A binder to this site on the SseB protein N-terminal domain-containing protein from Microbacteriaceae faces a mixed chemical problem. Prolines, leucines and isoleucines offer nonpolar surface to cover, but they lie among charged side chains and backbone groups that need either water or a polar partner.

Target sequence: MARPAPAFPKTYANRPLRTALEAFAAHPDESTLEAMLDAMTRGGLVIDLTGTTDAGDPQARTILSTDGRQILPLFTSVTELRAAVPPAARKAVRATILPAPIALRLVEGGDIVAVQFDAGSIAQIVTRPFVDRALARLSPDGE

Starting nanobody (VHH): EVQLVESGGGLVQAGGSLRLSCVASGITYSLFAMAWYRQPPGNERDWVATIFKRLTYLADSVKGRFTVSRDNAKNTLYLQMNSLEPEDTATYYCWDMLDDIWGQGTLVTVSS

Here is the predicted structure of the unmutated complex.
Amino acid sequence: MARPAPAFPKTYANRPLRTALEAFAAHPDESTLEAMLDAMTRGGLVIDLTGTTDAGDPQARTILSTDGRQILPLFTSVTELRAAVPPAARKAVRATILPAPIALRLVEGGDIVAVQFDAGSIAQIVTRPFVDRALARLSPDGE
Amino acid sequence: EVQLVESGGGLVQAGGSLRLSCVASGITYSLFAMAWYRQPPGNERDWVATIFKRLTYLADSVKGRFTVSRDNAKNTLYLQMNSLEPEDTATYYCWDMLDDIWGQGTLVTVSS
């Protein structure tokens, strides 16, 4: 019996990345950093599309840093996205799950200086140079 | 009430090319977050490509041979398949990720 469904069903959770985020948060060092950068580019990531109109081009929500530059929130699961949203706003949440390389490349639009993973729990900031370093691991010849 | 209909499948010799189409009827904004999947005979569906707005990403097995594109004026998503191999034999599906709607599929058979 073949297992049905898309690669990223609504119940999808990027457990390898979540584990790497937790390890880095507990013991930040070169080894946990490298593991997190490697895990960031694999599987899927949840994108917050809340506020996209029916007729509109979908827009990933960003938040502003204190200096007015943009931060892109990304999530390891829909559960984590919902945890970052006040209960009153949860019914309006719209999301999709993209392959991690596509989700990370969203930093190439606008003036985005960092991503923030799982803002409702770990809330791990990864600055643009480290995002770029993670993406560089996906060279044309390999993963 | 979006409906997706794939077409363009058929029998082709190895090394050949095919262009698949996925025509959407109904709401057009759904084409911004689309994917191609394929199901080889007797196997699970495998991811082939994703398009989100202007960004595309292809599975390693098809990089350099396949291209995904979208024509919003025609409400059509395309999969251009070049240098086809017998391992590409599958039923190909398009998927509207925002509305969670799948097409019925189009069969591609690549003979050696």

All structures and binding outcomes described here are computed, and none comes from an experiment. Residues are numbered sequentially along each chain, without an antibody numbering scheme. Each step changes the current lead, initially the starting nanobody, and is judged against it.

## Step 1: T28W

Binder T28, in CDR1, has no steady contact with the target. With tryptophan there, the nanobody is predicted to bind far more weakly, and the change is dropped. The variant cannot be placed reliably on the target, a loss that the contacts do not explain.

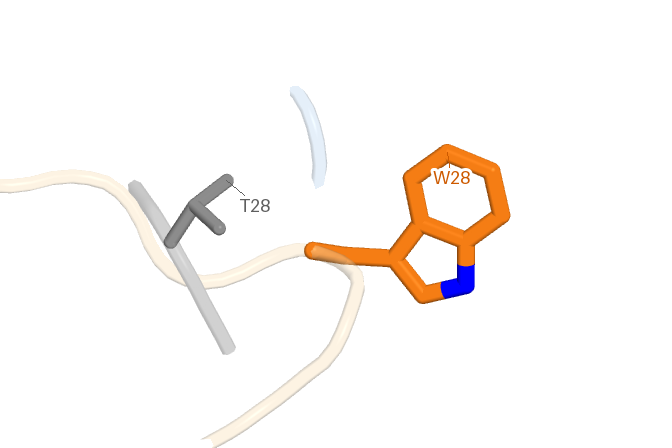
T28W is overlaid on the earlier pose with the old side chain gray and the new one orange; target residues, blue in close-ups, are too distant to appear. Only one of the repeated predictions is pictured each time, with dashes for its possible hydrogen bonds; some don't hold up in repeat predictions, and the text doesn't count them.

## Step 2: T50Y

In CDR2, T50 rests against target P99 and I102. The tyrosine variant is predicted to bind more tightly and becomes the current lead. Y50 keeps the contact with target P99, though not with I102. Aromatic rings stack well on proline, so fuller coverage of P99 is a plausible reason.

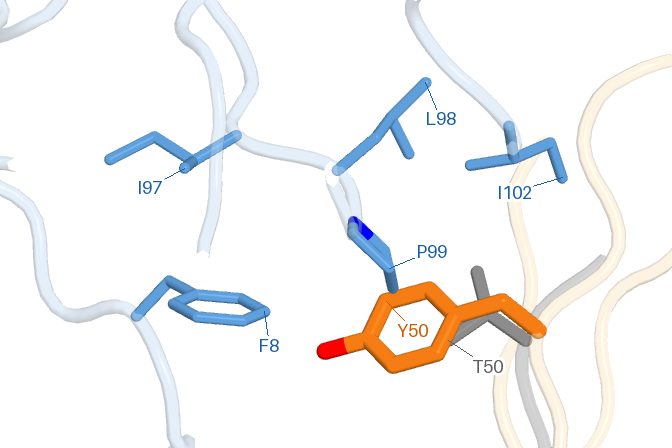
T50Y is shown with target F8, I97, L98, P99 and I102.

## Step 3: K53Y

K53 of CDR2 forms a salt bridge with target D57, and it both touches target P58 and hydrogen-bonds to its backbone. Predicted binding is much weaker with tyrosine, so lysine stays. No dependable bound structure emerges, probably because a neutral, rigid ring cannot reproduce the charge pairing and reach of lysine.

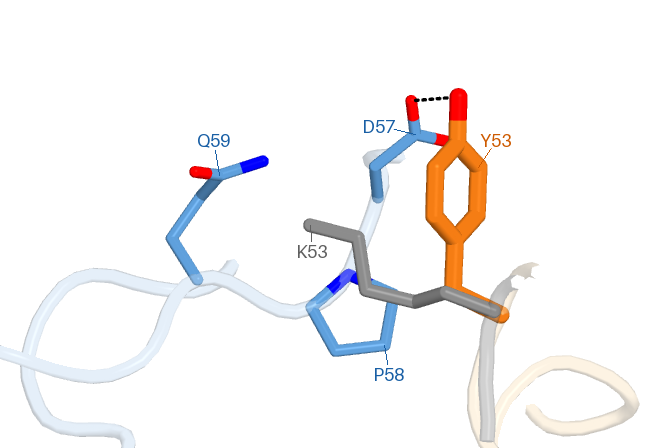
K53Y is shown beside target D57, P58 and Q59.

## Step 4: T28W

In the current lead, which now carries Y50, binder T28 touches target A55. This time tryptophan leaves predicted binding about the same, and it is not adopted. W28 finds no lasting partner on the target. The contrast with step 1 suggests that its effect depends on the rest of the binder.

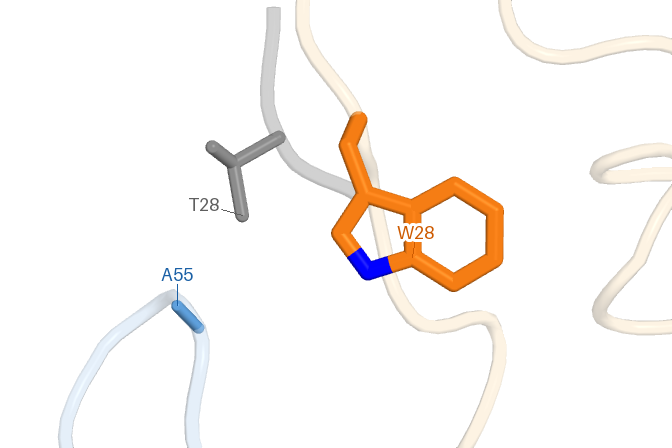
T28W is shown near target A55.

## Step 5: Y50L

Binder Y50 lies against target P99. The leucine variant is predicted to bind far more weakly and is set aside. Its position on the target is uncertain. Since tyrosine outperforms both threonine and leucine, the site seems to reward something beyond hydrophobicity, perhaps a broad, flat ring.

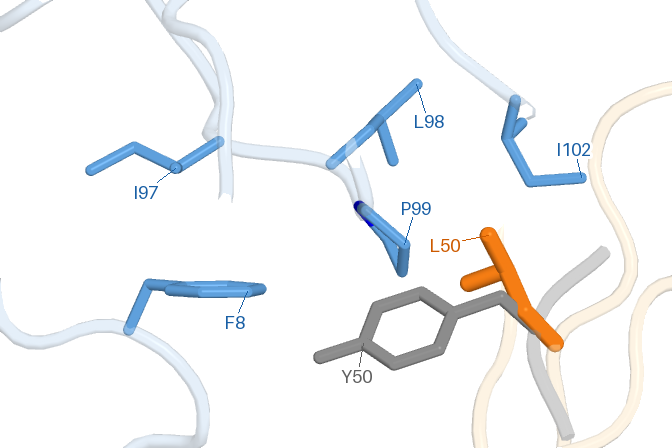
Y50L is shown with target F8, I97, L98, P99 and I102.

## Step 6: F32Y

The CDR1 residue F32 contacts target D57 and P58. Adding a hydroxyl makes no appreciable difference to predicted binding, and the current lead keeps phenylalanine. Y32 meets the same target residues, which suggests that the shared ring does the work.

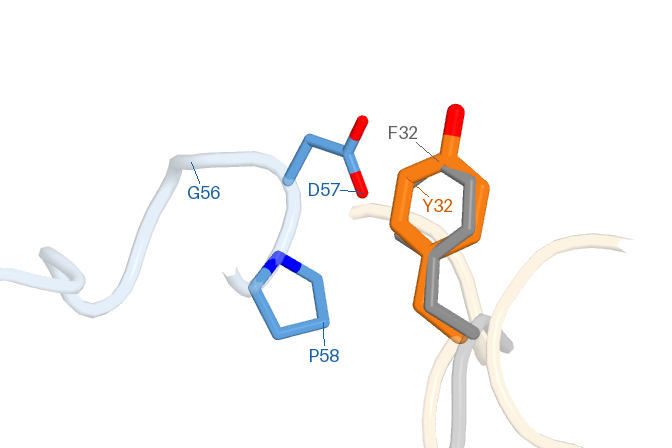
F32Y is shown beside target G56, D57 and P58.

## Step 7: T28I+S30T

Both positions are in CDR1, where T28 touches target A55 and S30 only grazes it. The pair is predicted to bind more weakly and is not kept. I28 loses steady contact, T30 still grazes target A55, and binder framework R45 picks up target A5. These small shifts do not clearly explain the decline, and neither change can be singled out.

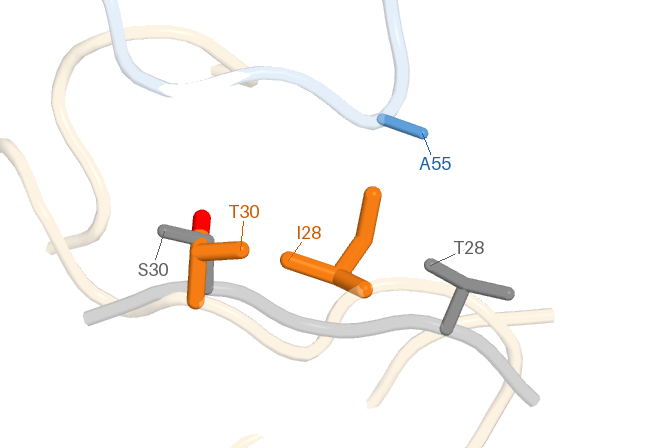
T28I+S30T is shown with target A55.

## Step 8: Y50G+Y57F

Within CDR2, Y50 covers target P99, while Y57 spans target P99, P101 and I102. Much weaker binding is predicted, so both tyrosines remain. The variant has no reliable binding geometry. Glycine removes the side chain at position 50 and loosens the backbone, making it the likelier cause in light of step 5, although Y57F is not tested alone.

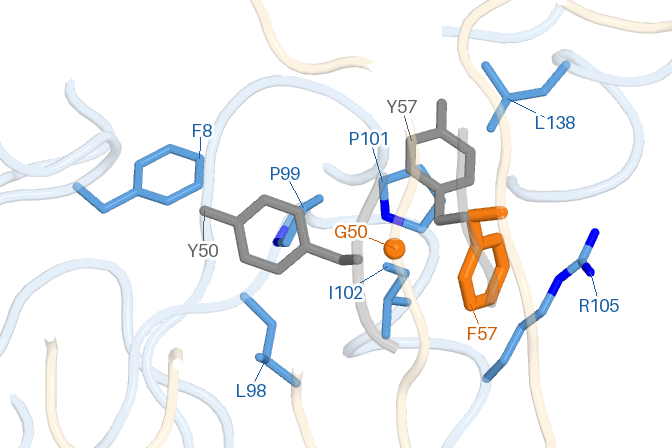
Y50G+Y57F is shown with target residues including F8, P99, P101 and I102.

## Step 9: L55E+D100Q

L55 in CDR2 sits against the target's helical residues I102, R105 and L106, and D100 in CDR3 forms a salt bridge with target R3. This variant is predicted to bind far more weakly, leaving the current lead in place. No convincing complex is obtained. Putting a carboxylate against nonpolar side chains could be costly, as could losing the salt bridge, but the effects cannot be separated.

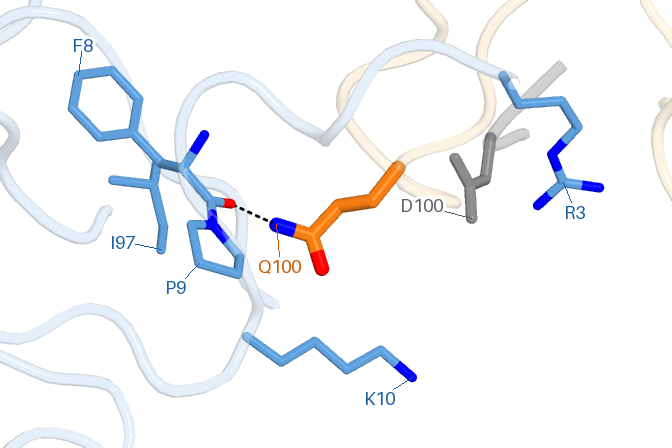
The D100Q change is shown with target R3, F8, P9, K10 and I97.

## Step 10: Y57I+D100E

Binder Y57 contacts target P99, P101 and I102, while binder D100 pairs with target R3. With both replaced, the nanobody is predicted to bind more tightly, and it becomes the current lead. I57 covers the same target residues, E100 has no steady contact in this model, and binder framework W47 gains contact with target P99. The smaller isoleucine may let its neighbours settle around that proline, but the credit belongs to the pair.

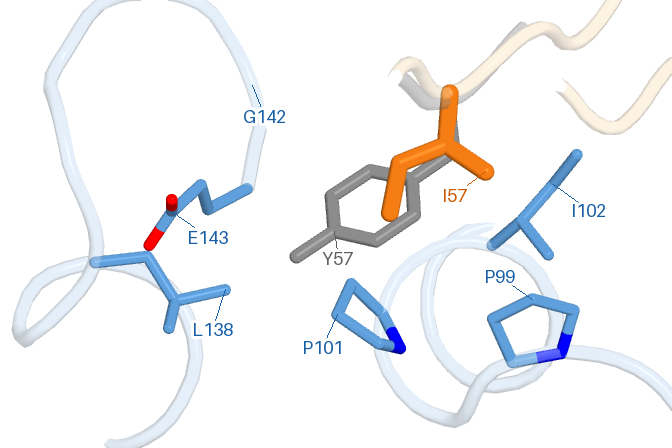
The Y57I change is shown with target residues including P99, P101 and I102.

## Step 11: M97L

M97 in CDR3 leans on target L98. Tighter binding is predicted with leucine, which joins the current lead. L97 only brushes target T96, I97 and L98, while binder K53 gains a hydrogen bond to target Q59. The benefit may therefore be indirect, with a shorter, less flexible side chain allowing a better fit elsewhere.

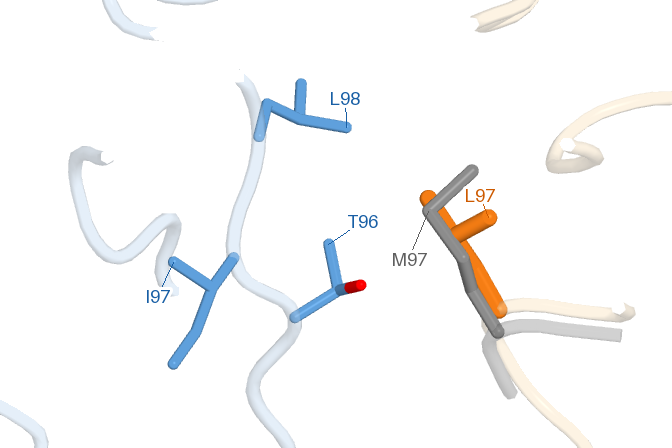
M97L is shown beside target T96, I97 and L98.

## Step 12: F32E

Binder F32 now rests on target P58. The glutamate variant is predicted to bind much more weakly and is discarded. It cannot be positioned with confidence. Unlike the tolerated tyrosine, glutamate offers no ring to the proline, and its charge may be repelled by nearby target D57.

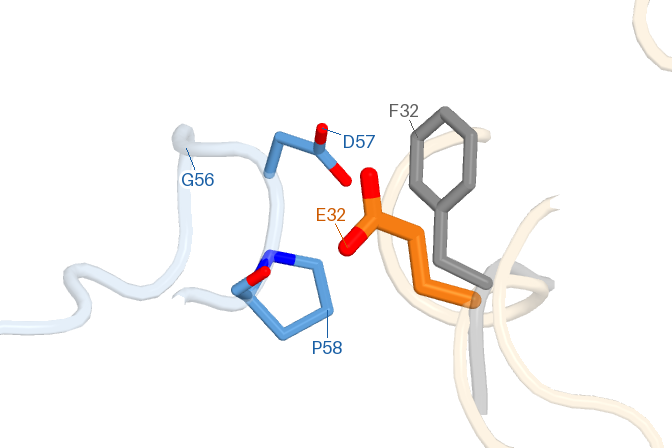
F32E is overlaid on the earlier pose beside target G56, D57 and P58.

## Step 13: F52W

F52 of CDR2 nestles among target L49, P58, L98 and L106. Enlarging the ring makes predicted binding far weaker, so phenylalanine stays. W52 keeps those contacts and adds target T96 and I102. However, binder K53 loses its hydrogen bond to target Q59 while coming to lie against D57, and binder T56 loses its backbone hydrogen bond to target R105. The extra bulk probably pushes neighbouring polar groups out of alignment.

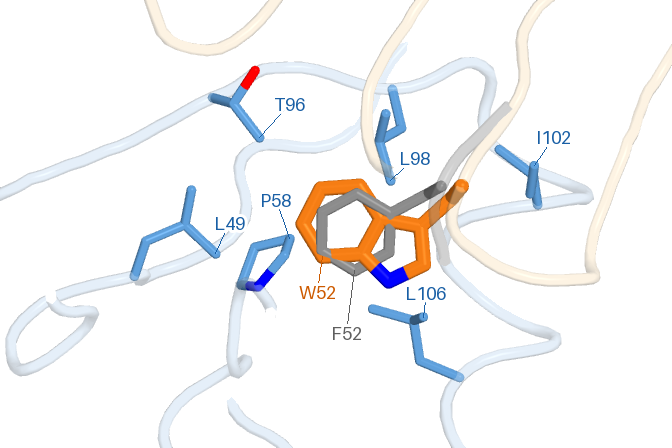
F52W is shown among target L49, P58, T96, L98, I102 and L106.

## Step 14: T28W+F32E

In the current lead's CDR1, T28 has no steady target partner and F32 touches target P58. The combination is predicted to bind far more weakly and is rejected. Its bound arrangement is unresolved. F32E alone has a similar outcome in step 12, so it is probably sufficient to explain this one.

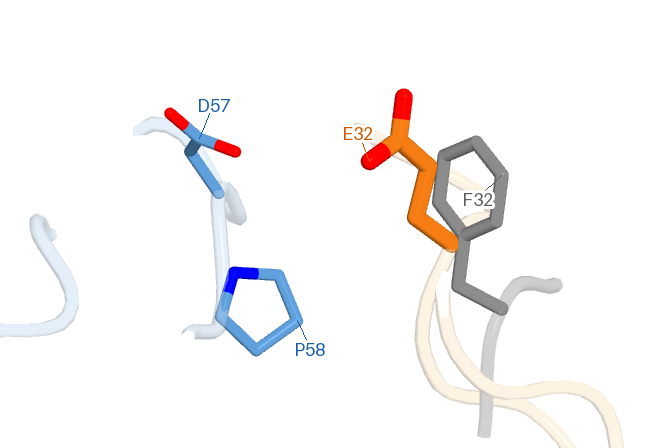
The F32E change is shown with target D57 and P58.

## Step 15: W95Y

W95 in CDR3 lies against P6, near the target's N terminus. Predicted binding is essentially unchanged with tyrosine, and the current lead retains tryptophan. Y95 still meets target P6, suggesting that either ring can cover it.

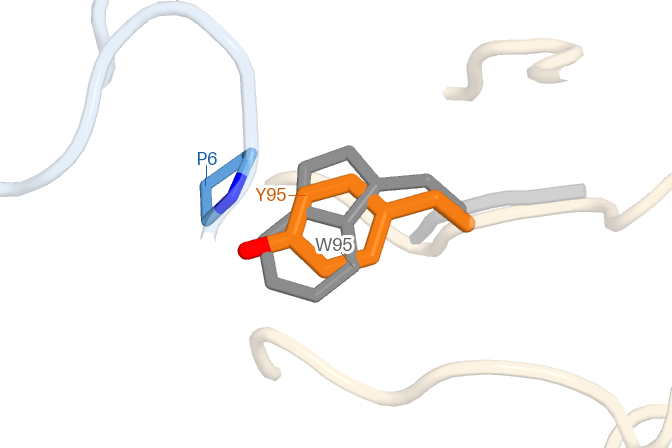
W95Y is shown beside target P6.

## The resulting design

The best design is the lead from step 11, carrying T50Y+Y57I+M97L+D100E. It is predicted to bind far more tightly than the starting nanobody, and its interface is modelled with confidence.

Final sequence: EVQLVESGGGLVQAGGSLRLSCVASGITYSLFAMAWYRQPPGNERDWVAYIFKRLTILADSVKGRFTVSRDNAKNTLYLQMNSLEPEDTATYYCWDLLDEIWGQGTLVTVSS

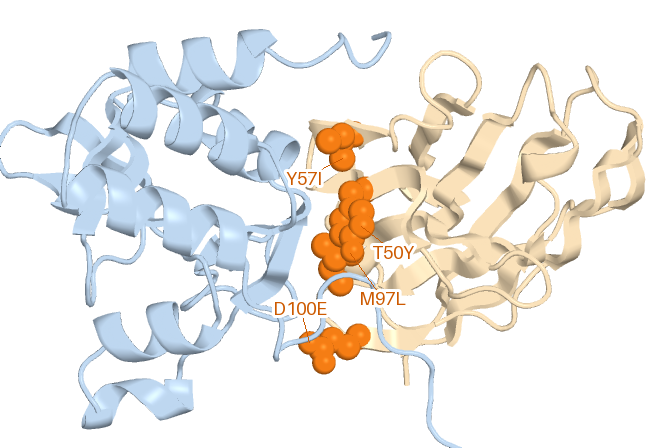
The final complex is shown with the target pale blue, the binder pale orange and the side chains that differ from the start as orange spheres.

## What this target wants from a binder

The predictions favor aromatic rings against the target's prolines: tyrosine at binder position 50 for P99, phenylalanine or tyrosine at 32 for P58, and tryptophan or tyrosine at 95 for P6. Phenylalanine at binder 52 suits the nonpolar patch around target L98. Aliphatic L55 and I57 cover the target helix, although I57 is supported only together with binder E100, which pairs with target K10 in the final model. Leucine is preferred to methionine at binder 97.

Among polar contacts, the predictions favor keeping binder K53, which engages target D57, Q59 and the P58 backbone. The final model also has hydrogen bonds from the binder T56 backbone to target R105, and from framework Y37 and W102 to the target backbone at A7 and P4, though no step varies these positions.

The predictions argue against a non-aromatic residue at binder 50, glutamate at 32 and tyrosine at 53, and they show no gain from enlarging 28. Glutamate at 55 is suspect, on the evidence of a paired change only. They also disfavor tryptophan at 52, where touching more of the target comes with the loss of nearby hydrogen bonds.